Engineer: The target is the ATP synthase F1 complex delta/epsilon subunit N-terminal domain-containing protein from Eubacteriales: MNRFTLSVLAANHPLYVGECLSLVVPTPQGRYGILAHHSNMLAAVVPGRLEFTLPDGSKRTAVVSKGIIKIESNEVLLLVDAVEASETQETLQ

The starting nanobody, numbered sequentially along its chain, is: QVQLVESGGGLVQAEGSLRLSCLVSGDIPSLYVLGWYRQAPGKQREFVARIVGSGLTNYADSVRGRFTISKDNSKKTLYLQMGSLQPEDTAVYYCRLWTLDTYWGQGTQVTVSS

Folding the sequences together gives this model.
């Protein structure tokens, strides 16, 4: 049961608040992957595509503007200026 | 800066109800997570419930259906309505404001007697 909580907040529309299995965010250094029990972190998020996997195995993707990601005590906060588009993809497993 | 003050804790019998309050003073950013956490004696602090500025909520499985988190923006107050309380809910309850910074209250004791 390797889960973390994820809050994706934007001024125009909050995208998600709930449990998560994995998250990939666009950073200045490239796409960065996050799993449960990640060490504490505060980093920039650049415009691009984020992806995260829900506890049921489904994936969500979204195009986000710039922002900040904060990880603390197995909780992840993603603050972006805007969410441009999002969709849910069914897992192929 | 930001300060959080919990109130409303106390002693209550099993199956009872209690409402906790958390007064948030100071300037709150537009994007934030407010939440309740609890710590029982000898255990690690655990998540209970959270609410974001838009009103979306999320609950720990152990309290889903029994507890309700809410906020009153005009009073700058976060609430936790706790129903169907059990001895296992006995803990110190803390509120948290989580943005770029993290702010905690000092906690309020809830004791549920059998």

All structures and binding outcomes here are computed predictions, with nothing measured in an assay.

What does T99P in the binder's CDR3 do?

Analyst: It is predicted to weaken binding greatly. Thr99 hydrogen-bonds through its backbone to target Lys70, while the proline version has no reliable docked position. Proline lacks an amide hydrogen and restricts the backbone, which may disrupt that pairing.

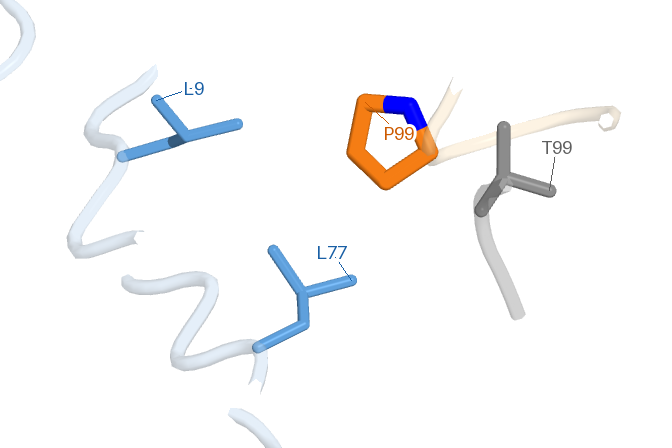
T99P near target Leu9 and Leu77, with the old side chain gray, the new one orange and target residues blue. Each close-up shows one of several predicted models, with close polar atoms joined by dashes; some don't hold up in repeat predictions, and the text doesn't count them.

Engineer: What about R50S in CDR2 with L100F in CDR3?

Analyst: Predicted affinity decreases sharply. Arg50 forms a salt bridge with target Glu75, hydrogen-bonds to Thr5 and lies against Val17; short, neutral serine keeps none of this. Phe100 retains leucine's backbone bond to target Lys70 and its contact with Ile68, but loses Leu79. Binder Thr102 also loses its bond to target Glu72. Either change could be responsible.

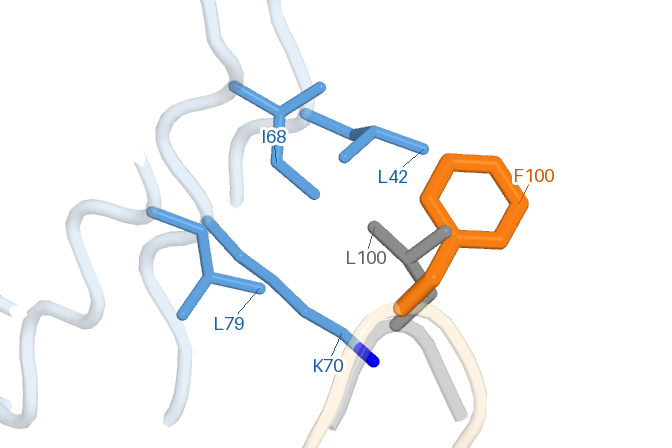
L100F with target Leu42, Ile68, Lys70 and Leu79.

Engineer: And S54G in CDR2, with R96Y and T102P in CDR3?

Analyst: These are expected to hurt badly, and the placement becomes uncertain. In the parent, Ser54 touches target Pro14, Arg96 pairs with Glu75, and Thr102 hydrogen-bonds to Lys70 and Glu72. The changes remove a small side chain, a positive charge and a hydroxyl together, so their effects can't be separated.

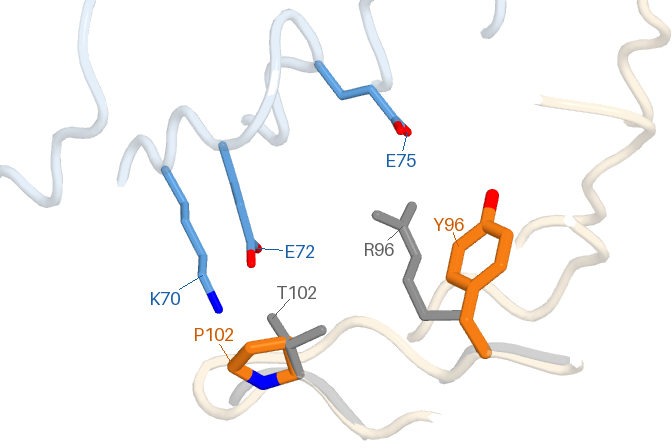
T102P and R96Y, laid onto the parent's pose, with target Lys70, Glu72 and Glu75.

Engineer: Suppose we combine V33Y in CDR1 with W98Y and T99Q in CDR3?

Analyst: Predicted affinity falls steeply, with no dependable pose. Binder Val33 only grazes target Ser7, Leu9 and Leu77, and tyrosine might be too bulky there. Replacing Trp98 and Thr99 could also disturb how CDR3 meets the target around Lys70.

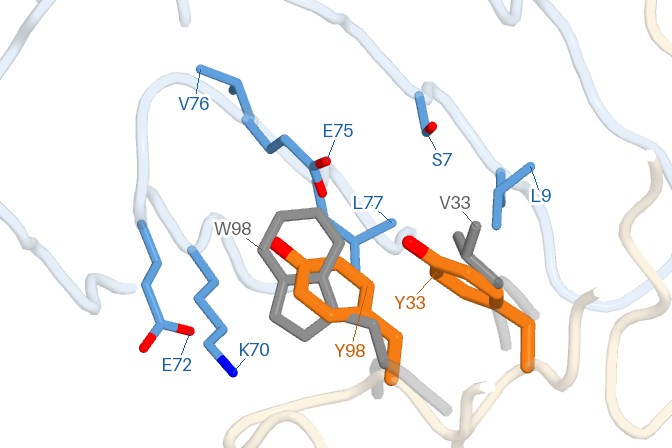
W98Y and V33Y with target Ser7, Leu9, Lys70, Glu72, Glu75, Val76 and Leu77.

Engineer: How does W98F fare alone?

Analyst: It is predicted to strengthen binding, and this design becomes the parent. Trp98 rests against target Lys70, Glu72, Glu75, Val76 and Leu77. Phenylalanine keeps that packing except for Val76, and gives up tryptophan's hydrogen bond to Glu72. The smaller nonpolar ring may fit better between Leu77 and the carbon stems of the charged side chains.

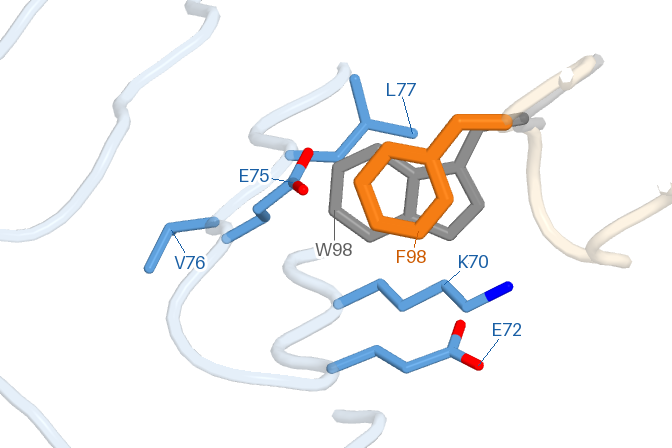
W98F with target Lys70, Glu72, Glu75, Val76 and Leu77.

Engineer: What happens with R50V and L56Y in CDR2, plus F98Y?

Analyst: A large decrease in affinity is predicted, and the binder finds no convincing position. Valine cannot replace Arg50's salt bridge to target Glu75. The tyrosines add bulk where Leu56 meets target Pro14 and Val17, and a hydroxyl to the ring beside Leu77. Any of these could contribute.

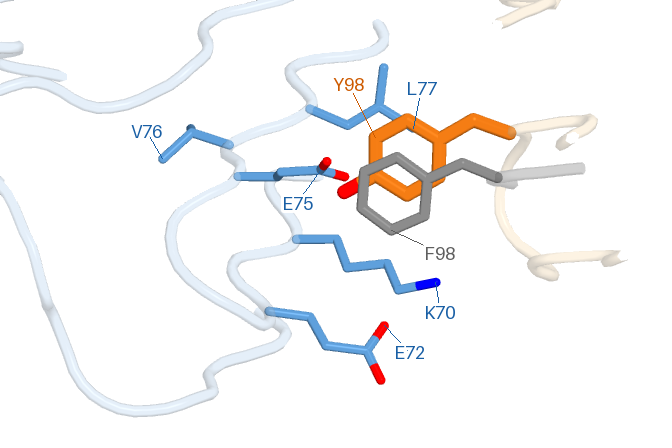
F98Y with target Lys70, Glu72, Glu75, Val76 and Leu77.

Engineer: What about L31R in CDR1?

Analyst: Predicted affinity is essentially unchanged, so the parent stays. Leu31 sits against target Leu9, Ala10 and Leu79. Arginine loses Ala10, but still reaches both leucines and hydrogen-bonds to the backbone of target Val80. Binder Val52 also picks up target Pro14. The gains and losses seem to cancel.

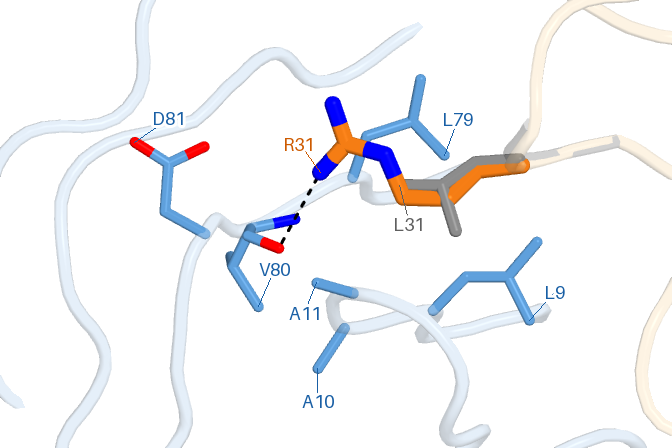
L31R with target Leu9, Ala10, Ala11, Leu79, Val80 and Asp81.

Engineer: And N58D in CDR2?

Analyst: It is expected to make little difference and isn't kept. Asparagine and aspartate both just brush target Val17, Gly18 and Glu19, probably too loosely for the new charge to matter.

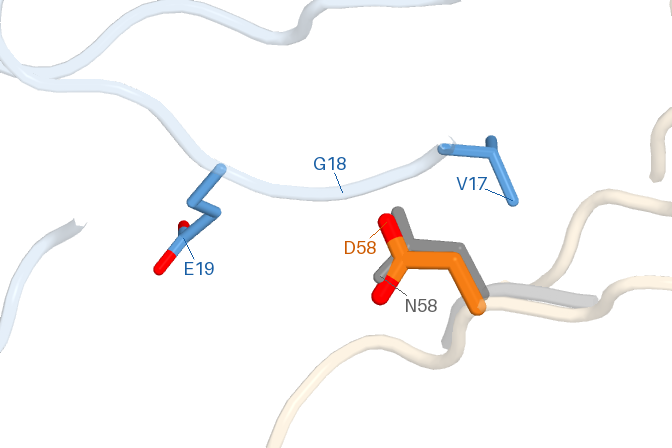
N58D with target Val17, Gly18 and Glu19.

Engineer: How about R50N with T102I?

Analyst: The pair is predicted to weaken binding severely, leaving no trustworthy pose. Asparagine lacks the reach and charge that Arg50 offers target Glu75, and isoleucine lacks Thr102's hydroxyl for bonding to target Lys70 and Glu72. Either loss might explain it.

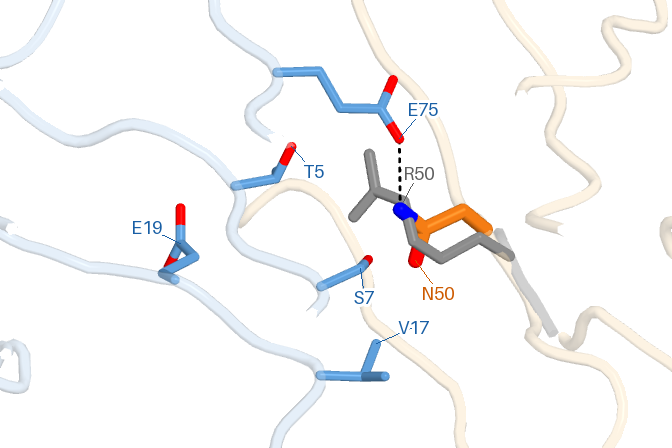
R50N with target Thr5, Ser7, Val17, Glu19 and Glu75.

Engineer: What does L31Y do?

Analyst: Predicted affinity decreases. Tyrosine lies against target Ala10 and Ala11 and bonds to the Ala11 backbone, but leaves Leu9 and Leu79. Leucine and arginine both reach those leucines, which suggests that this nonpolar contact is worth more than the new hydrogen bond.

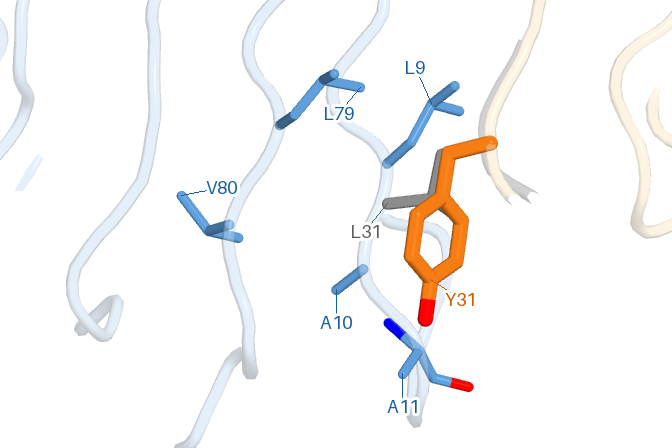
L31Y with target Leu9, Ala10, Ala11, Leu79 and Val80.

Engineer: And V52T in CDR2 together with T99S?

Analyst: They are expected to help, and both carry forward. Threonine is shaped much like valine and keeps its contacts with target Leu9 and Val17, while Ser99 preserves the backbone bond to Lys70. Binder Leu56 now also touches target Tyr16. That may reflect a better seating of CDR2, but neither change can be credited alone.

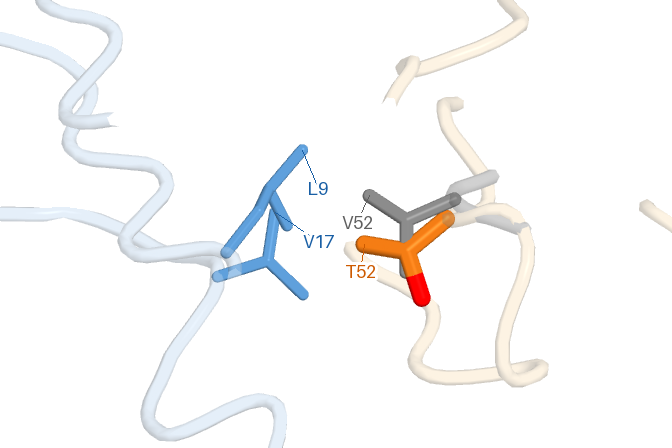
V52T with target Leu9 and Val17.

Engineer: What about L31N, R50S and L56F?

Analyst: Predicted affinity drops heavily, and the docking is unreliable. Asparagine brings a polar group to target Leu9 and Leu79, and serine gives up the charge facing Glu75. Phenylalanine puts a rigid ring where Leu56 fits along target Pro14, Tyr16 and Val17. Their individual costs are unclear.

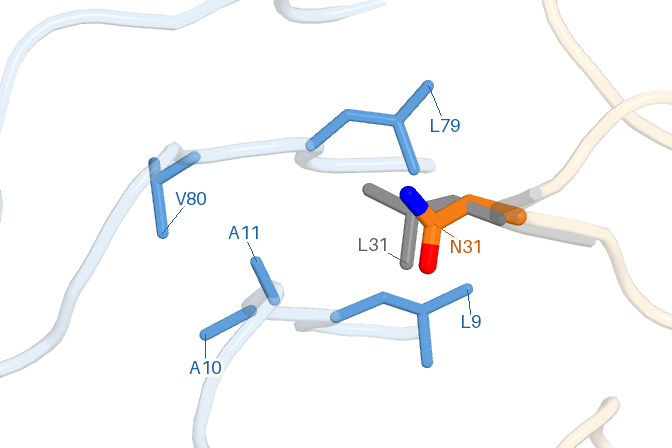
L31N with target Leu9, Ala10, Ala11, Leu79 and Val80.

Engineer: How do G53S, G55D and T57F, all in CDR2, fare?

Analyst: Together they are predicted to strengthen binding, giving a new parent. The contacts don't explain why. Ser53 only skims target Leu9, Asp55 makes no lasting contact, and Phe57 grazes Val17 as threonine did. Replacing flexible glycines might steady the loop.

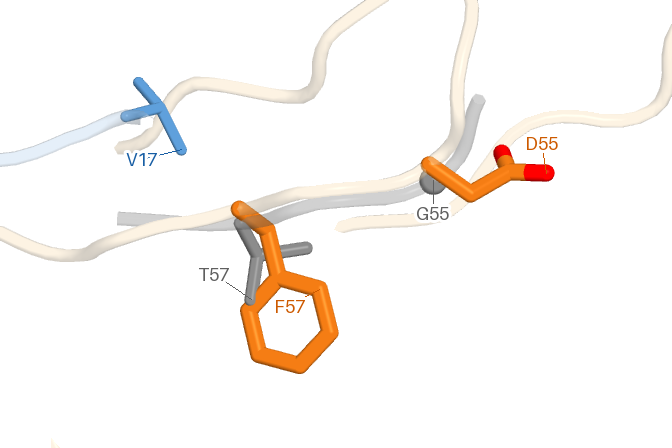
T57F and G55D with target Val17.

Engineer: What happens with F98S and T102Y?

Analyst: They are expected to hurt. Serine gives up the ring's packing against target Lys70, Glu72 and Glu75, and scarcely reaches Leu77. Tyr102 lies against Lys70 and Glu72 without threonine's hydrogen bonds, and binder Ser99 loses its backbone bond to Lys70. Binder Val33 and Asn58 gain contacts with target Leu9 and Gly18, respectively, apparently too little to compensate.

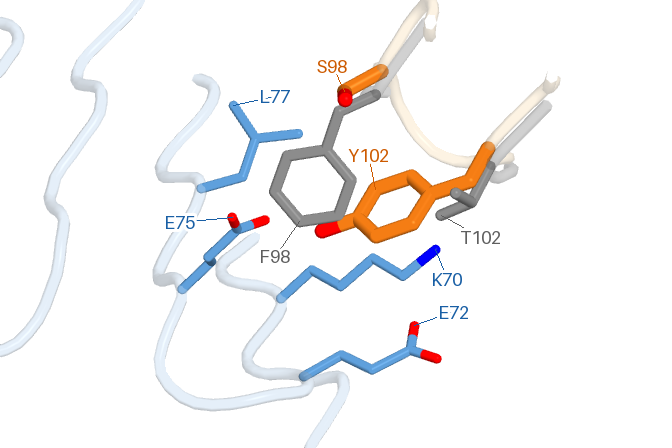
F98S and T102Y with target Lys70, Glu72, Glu75 and Leu77.

Engineer: And L31T, S54V and L56M?

Analyst: Binding is predicted to weaken substantially. Thr31 keeps target Leu9 and Leu79 but loses Ala10. Val54 retains target Pro14 and adds Asn12, while Met56 covers Pro14 through Val17, as Leu56 does in this parent. Such modest differences don't account for so large a drop.

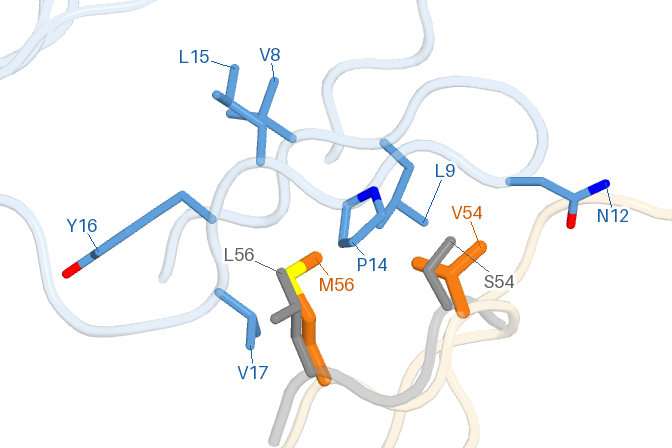
L56M and S54V with target Val8, Leu9, Asn12, Pro14, Leu15, Tyr16 and Val17.

Engineer: What about L31I with L56M?

Analyst: Predicted affinity decreases greatly. Ile31 loses target Ala10, and Met56 loses Leu15. This design and the previous one share both methionine at 56 and a beta-branched residue at 31, so either feature could be the cause.

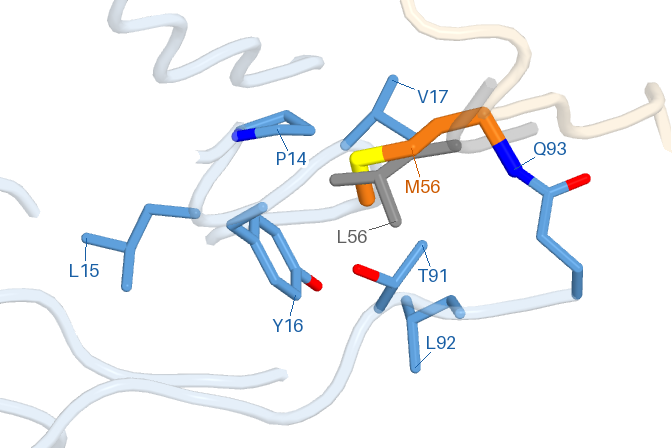
L56M with target Pro14, Leu15, Tyr16, Val17, Thr91, Leu92 and Gln93.

Engineer: Which design is best overall?

Analyst: The one carrying V52T, G53S, G55D, T57F, W98F and T99S. It has a confidently modelled interface and is predicted to bind far more strongly than the start. Its sequence is: QVQLVESGGGLVQAEGSLRLSCLVSGDIPSLYVLGWYRQAPGKQREFVARITSSDLFNYADSVRGRFTISKDNSKKTLYLQMGSLQPEDTAVYYCRLFSLDTYWGQGTQVTVSS

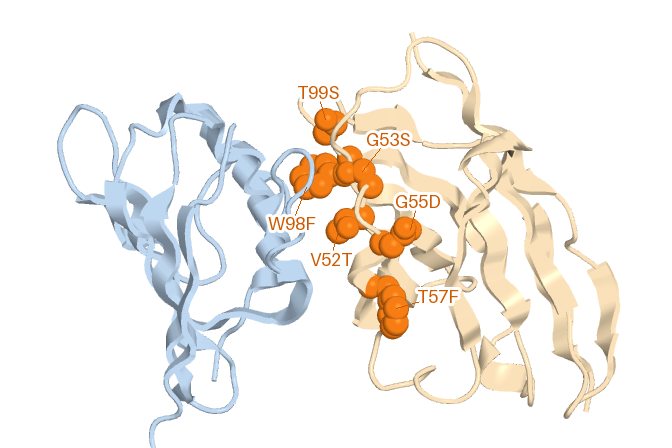
The whole complex, with the target pale blue, the binder pale orange and the side chains that differ from the start as orange spheres.

Engineer: What does this target want from a binder?

Analyst: The predictions favor polar partners for its charged patch. Binder Arg50 and Arg96 form salt bridges with target Glu75, and framework Tyr37 hydrogen-bonds to it. Binder Thr102 offers a hydroxyl to target Lys70 and Glu72, while Ser99 and Leu100 hold Lys70 through their backbones. Between them, phenylalanine is favored over tryptophan at binder position 98, next to target Leu77.

On the nonpolar surface, the predictions favor binder Leu31 against target Leu9 and Leu79, with arginine tolerated. Binder Leu100 covers target Ile68 and Leu79, Thr52 meets Leu9 and Val17, and Ser54 and Leu56 line the stretch from Pro14 to Val17. Binder Ser53, Asp55 and Phe57 are favored as a set, despite little direct contact.

The clearest changes to avoid are proline at binder position 99 and tyrosine at 31. Every design replacing Arg50, Leu56 or Thr102 is also predicted to bind more weakly, though always with other changes present.